Researcher: A loop proline, followed by a tyrosine and a phenylalanine, marks this site on a polymerase beta nucleotidyltransferase domain-containing protein from candidate phyla bacteria.

The target: MFSMLDRYIPQIKEVIKDFDPSLRNRYFIFGSSISKERFNDIDIGVIGANASGIRVSDLKEKIEDTTIPYFFDIIDFDSAEKSFTDYVFNNKVLWMN

The starting minibinder: MEELRRLFEEVEFYLRRVRDGEDTVENLVEILIKLRFFNRKMEEVGSEEANELEEELIDGYDELVDEGRFPEEVLRKVRERLQ

Computed backbone of the complex, before any changes:
Amino acid sequence: MFSMLDRYIPQIKEVIKDFDPSLRNRYFIFGSSISKERFNDIDIGVIGANASGIRVSDLKEKIEDTTIPYFFDIIDFDSAEKSFTDYVFNNKVLWMN
Amino acid sequence: MEELRRLFEEVEFYLRRVRDGEDTVENLVEILIKLRFFNRKMEEVGSEEANELEEELIDGYDELVDEGRFPEEVLRKVRERLQ
Repeated sequence: MFSMLDRYIPQIKEVIKDFDPSLRNRYFIFGSSISKERFNDIDIGVIGANASGIRVSDLKEKIEDTTIPYFFDIIDFDSAEKSFTDYVFNNKVLWMN
Repeated sequence: MEELRRLFEEVEFYLRRVRDGEDTVENLVEILIKLRFFNRKMEEVGSEEANELEEELIDGYDELVDEGRFPEEVLRKVRERLQ
């Protein structure tokens, strides 16, 4: 149950659409349950950033420049280690697009 | 839990000031900044009591957002404070 986070999902999707209007990349939320050793904000994974040339730090700035009352971590899955990405995708994620 | 309650009281203080008519840019900036830190701390605590506190703050905050109380000037100052 993600009732508080659920309130902001439409806004997160809107920021992503404004950031990447053609949706050339794939975006998803993944939970801190994947890494209990980190006190994470809202974690967003991005697939395709290498090919599109999009910098994930630009998305972080854009999404935090809103009224959404959470901090965000944006993770570039194109450059992440395979063991980490395999672990994340062996669990449930919430696709934004 | 003790630190979470302090953060709760800080956010509530500024929410009340704005509701009482002190809706200055500074007070609005404090609300968003402190609420983000409250929510970050919420992730560490995770309890039924903490969930009740979070819901109360988010409800009060969302009412102000829906009323258009957070224009670009406030968001810009929040960004400046967090850099």

How do they meet?

Modeller: All structures and outcomes here are computed predictions, so real binding may differ. Binder helices 2 and 3 surround that proline, the target's Pro69, while helix 4 reaches the target's Asp65 and Phe71.

Researcher: What happens with Asn39Tyr and Glu54Ser in the binder?

Modeller: That design scores far below the start. Asn39 originally hydrogen-bonds to the target's Pro69 backbone, and Glu54 to its Tyr70. After the swaps there is no reliable placement for the binder, and either could be responsible.

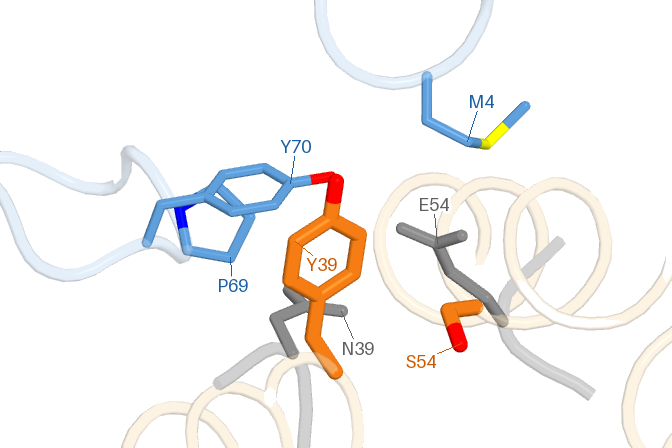
Asn39Tyr and Glu54Ser overlaid on the earlier pose near Met4, Pro69 and Tyr70, with old side chains gray, new ones orange and target residues blue. Here and below, any dashes link polar atoms that lie close in one sampled model; the text goes by what most predictions agree on, which may be fewer bonds.

Researcher: And Leu35Trp?

Modeller: It is far inferior by the score. Tryptophan still lies against the target's Pro69, but binder Leu32 loses that proline and Glu54 loses its hydrogen bond to Tyr70. The bulky ring probably disturbs a fit that suits leucine.

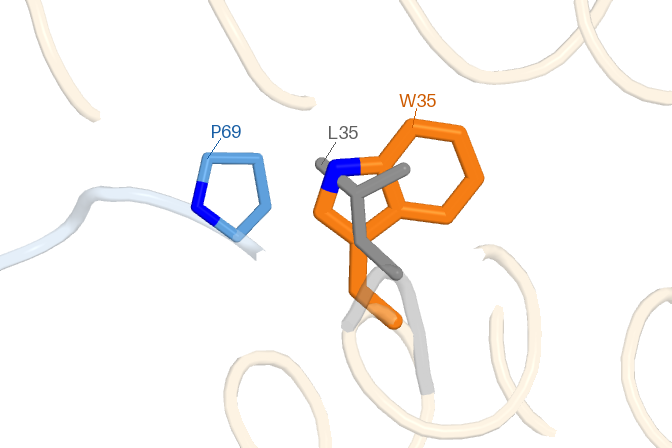
Leu35Trp beside the target's Pro69.

Researcher: What about Glu43Ala?

Modeller: This scores below the start. Glutamate rests against the target's Asn40, and alanine touches both Asn40 and Phe39, so the contacts don't explain the decline.

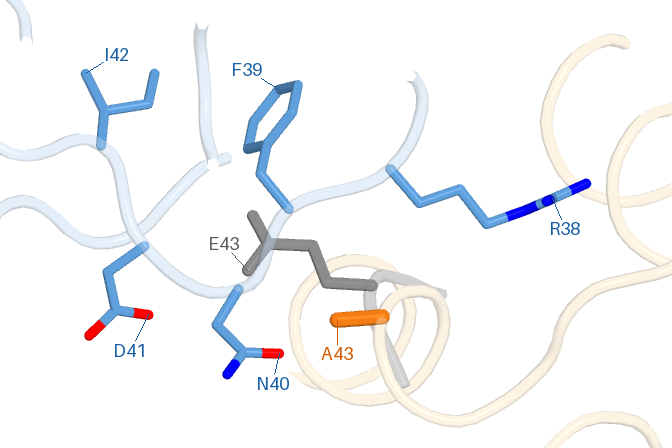
Glu43Ala beside the target loop from Arg38 to Ile42.

Researcher: Arg36Leu together with Asn39Met?

Modeller: The pair falls far below the start. Arg36 hydrogen-bonds to the target backbone at Glu64, Thr66 and Ile68, and lies along Pro69, Tyr70 and Phe71. Neither hydrophobic replacement can supply the old side-chain hydrogen bonds, which may be why the binding arrangement becomes uncertain.

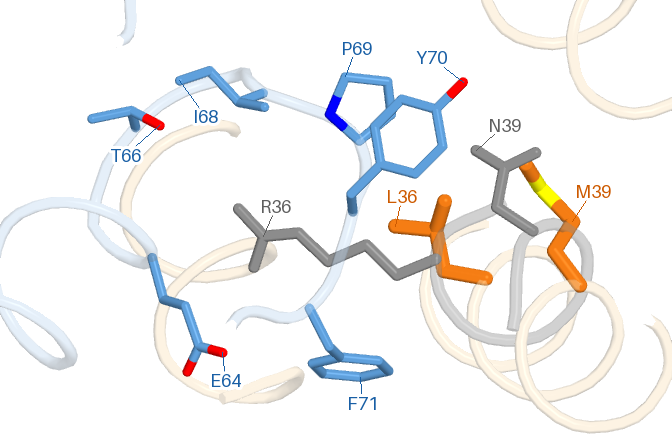
Arg36Leu and Asn39Met overlaid on the earlier pose near target Glu64, Thr66 and Ile68 to Phe71.

Researcher: How does Glu44His fare?

Modeller: It scores about level with the start, which stays. Glutamate has no lasting target contact here, and histidine only grazes the target's Arg38.

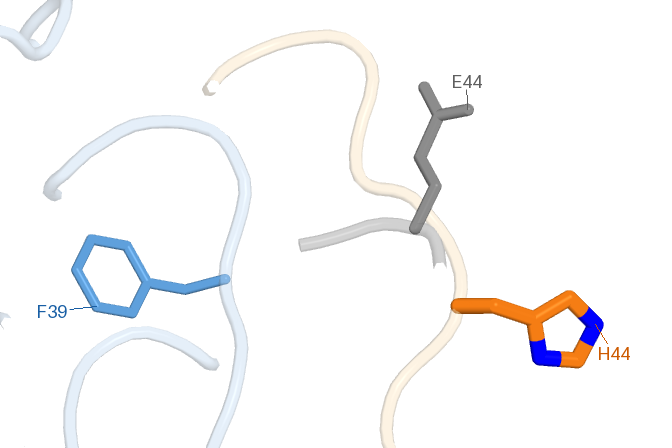
Glu44His near the target's Phe39.

Researcher: Leu35Val with Asp62Asn?

Modeller: By the score, that is far inferior. Valine still touches the target's Pro69, though binder Leu32 no longer does. Neutral asparagine merely rests on the target's Arg7, giving up aspartate's salt bridge there and its hydrogen bond to Tyr8. Either the smaller side chain or the lost charge could matter.

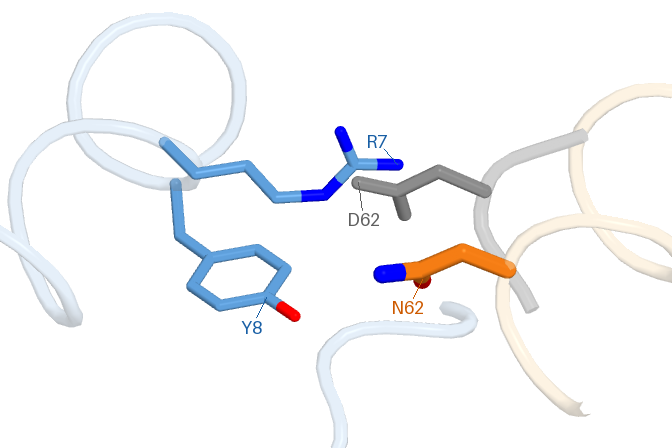
Asp62Asn beside the target's Arg7 and Tyr8.

Researcher: What does Glu72Tyr do?

Modeller: It scores far below the start, and the binder cannot be placed with confidence. Glu72, in helix 4, has no persistent contact with the target, so the contacts offer no explanation.

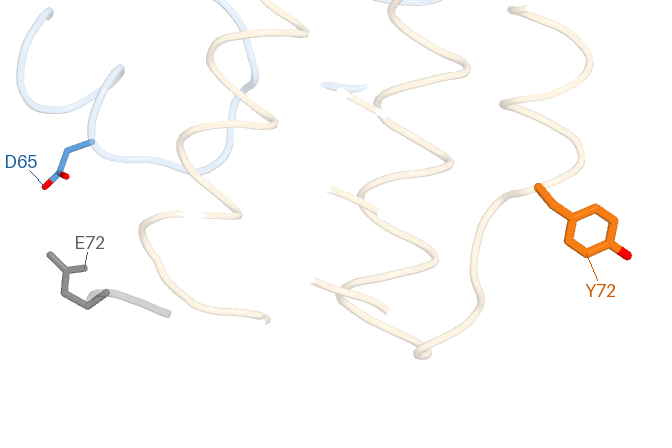
Glu72Tyr overlaid on the earlier pose near the target's Asp65.

Researcher: And Glu43Gly with Glu54Gln?

Modeller: This design is superior by the score and becomes the best design so far, with both swaps carried forward. Glycine sits lightly against the target's Lys36, Arg38, Phe39 and Asn40. Gln54 keeps the contacts with target Met4 and Tyr70 and adds a hydrogen bond to Arg38. Binder Glu55 also gains a salt bridge to Arg38, although Asp59 loses its bridge to Arg7. Having no side chain may let glycine approach the loop closely, but neither swap can be credited alone.

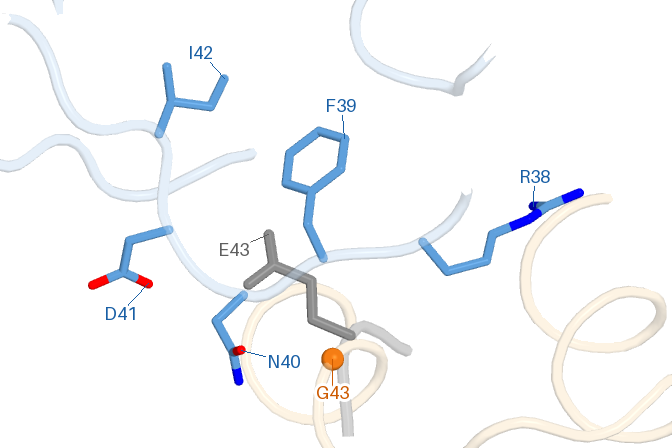
Glu43Gly beside the target loop from Arg38 to Ile42.

Researcher: From there, Leu32Lys and Tyr61Phe?

Modeller: They score far below the best design so far. Lysine trades leucine's contact with the target's Pro69 for a hydrogen bond to the Glu64 backbone. Phenylalanine still covers target Thr67 and Pro69, but lacks the hydroxyl that bonds to the Thr67 backbone. Either loss could outweigh the new bond.

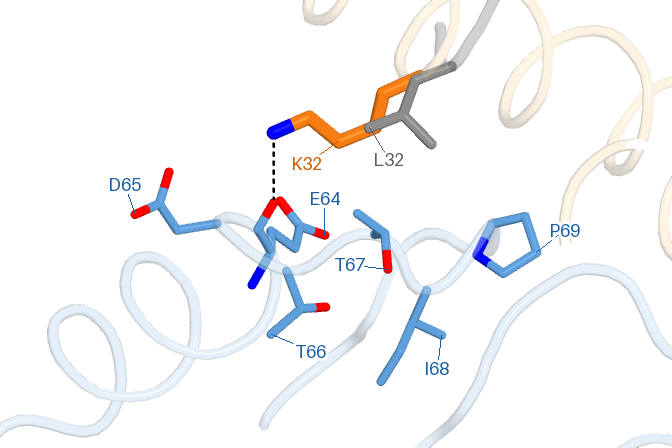
Leu32Lys beside target residues Glu64 to Pro69.

Researcher: What about Glu44Asp?

Modeller: It scores above the best design so far and takes its place. Where glutamate only brushes the target's Asn40, aspartate hydrogen-bonds to it. Binder Gly43 also gains a backbone-to-backbone hydrogen bond with target Phe39. The shorter side chain seems to put its carboxylate at the right distance while the helix settles against the loop.

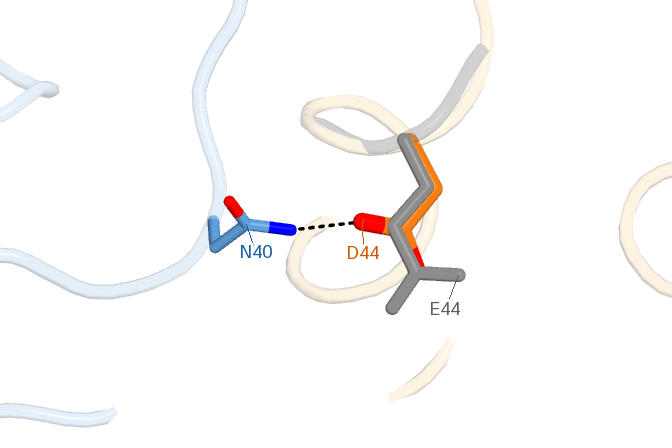
Glu44Asp beside the target's Asn40.

Researcher: Next, Asn39Asp with Asn51Gln?

Modeller: The result is inferior by the score. Asp39 gains a salt bridge to the target's Arg38, but lacks the amide that donates a hydrogen bond to the Pro69 backbone. Gln51 gives up asparagine's bond to Arg38 and just skims target Glu37. Binder Asp44 loses its bond to Asn40 too, so the new charge pair apparently fails to compensate.

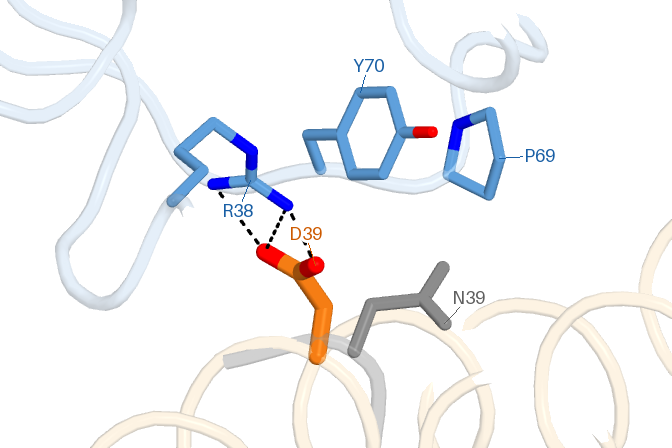
Asn39Asp among the target's Arg38, Pro69 and Tyr70.

Researcher: Gln54Lys and Phe70Tyr?

Modeller: Together they score below the best design so far. Lysine keeps the target's Met4 and Tyr70 but drops the hydrogen bond to Arg38, as expected of a positive group that cannot accept one. The binder's new Tyr70 sits more fully on target Thr67 than phenylalanine does, while binder Leu75 loses Asp65. The swaps' effects can't be separated.

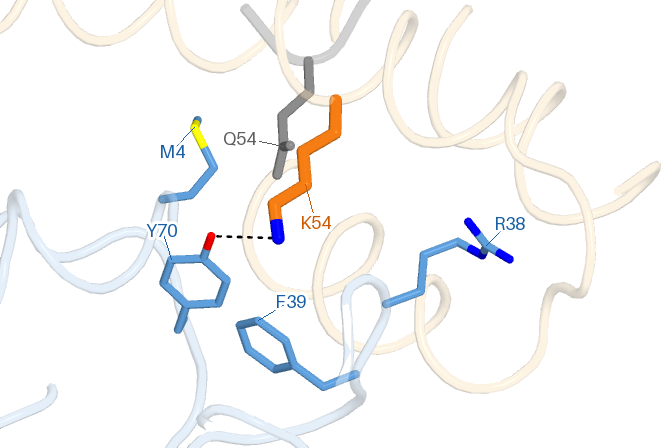
Gln54Lys among the target's Met4, Arg38, Phe39 and Tyr70.

Researcher: How about Glu55Gln?

Modeller: The score is essentially unchanged, and Glu55 stays. Its salt bridges to the target's Arg7 and Arg38 give way to faint contacts with Met4 and Arg7, suggesting that those bridges add little overall.

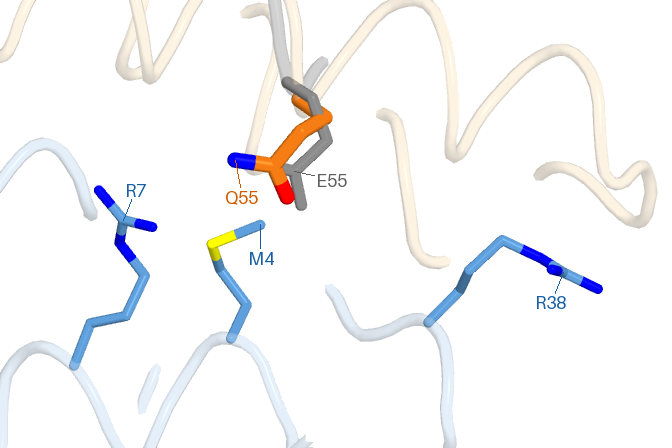
Glu55Gln near the target's Met4, Arg7 and Arg38.

Researcher: Met42Leu with Leu75Gln?

Modeller: That design is inferior by the score. Leu42 still meets the target's Arg38, and Gln75 still meets Asp65, Thr66 and Thr67. Elsewhere, binder Gly43 and Asn51 lose their hydrogen bonds to Phe39 and Arg38, and Leu32 leaves Pro69. The harm may come indirectly, through a small shift in fit.

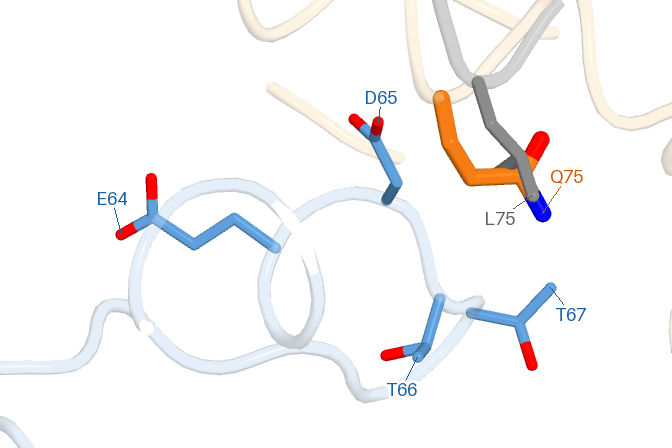
Leu75Gln beside target residues Glu64 to Thr67.

Researcher: And Gly43Ala with Gln54Arg?

Modeller: These land far below the best design so far. Alanine touches the target's Phe39 and Asn40, but glycine's backbone bonds to Lys36 and Phe39 disappear, as does binder Asp44's bond to Asn40. Arg54 keeps only target Met4, losing the bonds to Arg38 and Tyr70. Crowding by the methyl group and repulsion between arginines are both plausible.

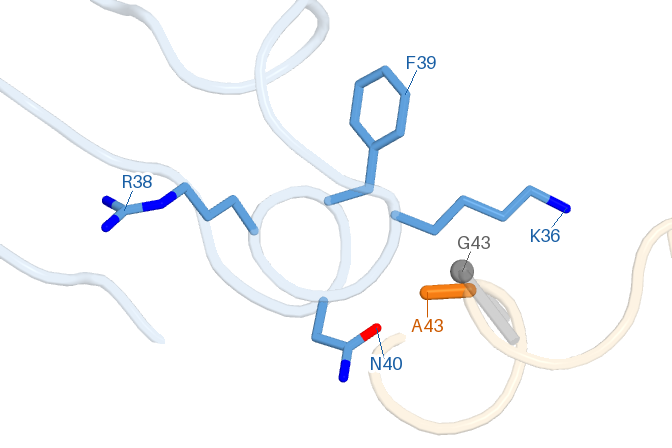
Gly43Ala beside the target's Lys36, Arg38, Phe39 and Asn40.

Researcher: What does Tyr61Gln give?

Modeller: A far inferior design by the score, with no dependable predicted arrangement. Tyrosine both covers the target's Thr67 and Pro69 and bonds to the Thr67 backbone. Flexible glutamine can hydrogen-bond, but presumably cannot match the ring's reach and flat surface.

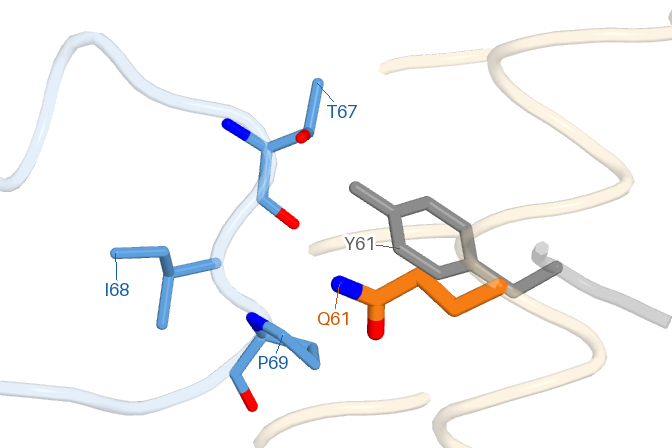
Tyr61Gln overlaid on the earlier pose near target Thr67, Ile68 and Pro69.

Researcher: Met42Ser with Leu75Gln?

Modeller: It scores far below the best design so far. Serine loses methionine's contact with the target's Arg38, while Gln75 keeps leucine's neighbours. Binder Gly43 and Asn51 again lose their bonds to Phe39 and Arg38. Since Leu75Gln costs less when paired with Leu42, position 42 seems to need a sizeable hydrophobic side chain.

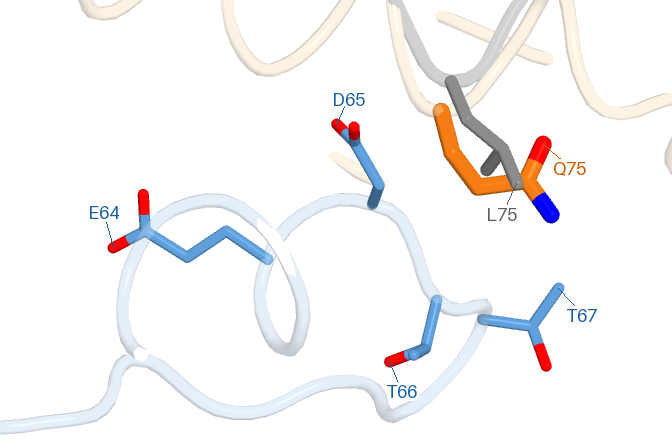
Leu75Gln, from the design with Met42Ser, beside target residues Glu64 to Thr67.

Researcher: Which design is best overall?

Modeller: The one carrying Glu43Gly, Glu44Asp and Glu54Gln. It scores far above the start, and its interface is predicted with confidence.

Its sequence: MEELRRLFEEVEFYLRRVRDGEDTVENLVEILIKLRFFNRKMGDVGSEEANELQEELIDGYDELVDEGRFPEEVLRKVRERLQ

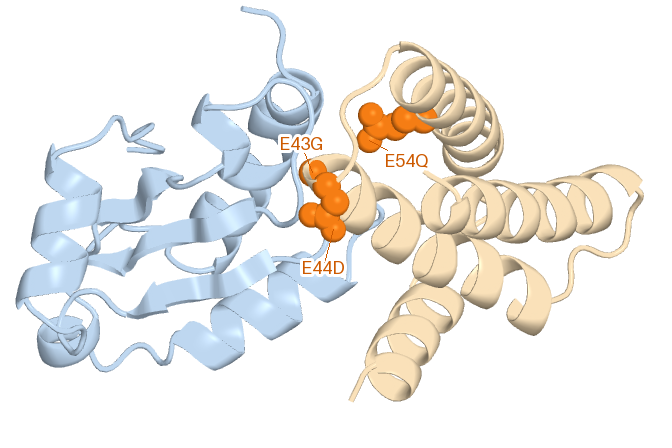
The final complex, with the target pale blue, the binder pale orange and the changed side chains as orange spheres.

Researcher: So what does this target want from a binder?

Modeller: Around the target's Pro69 loop, the predictions favor hydrogen bonds to the backbone from binder Arg36, Asn39 and Tyr61, with Leu32 and Leu35 covering the proline. Along the target's Lys36 to Asn40 loop, they favor Gly43 for a close backbone approach and a short acid, Asp44, facing Asn40. Target Arg38 appears to suit hydrophobic Met42 and the neutral amides Asn51 and Gln54, while the charge on binder Glu55 looks optional.

They disfavor extra bulk at binder position 35, alanine at 43, loss of the ring at 61 and tyrosine at 72. On the less certain evidence of paired swaps, they also argue against a positive charge at 54, a small polar residue at 42, glutamine at 75, and any replacement that gives up the hydrogen bonds to the target's backbone.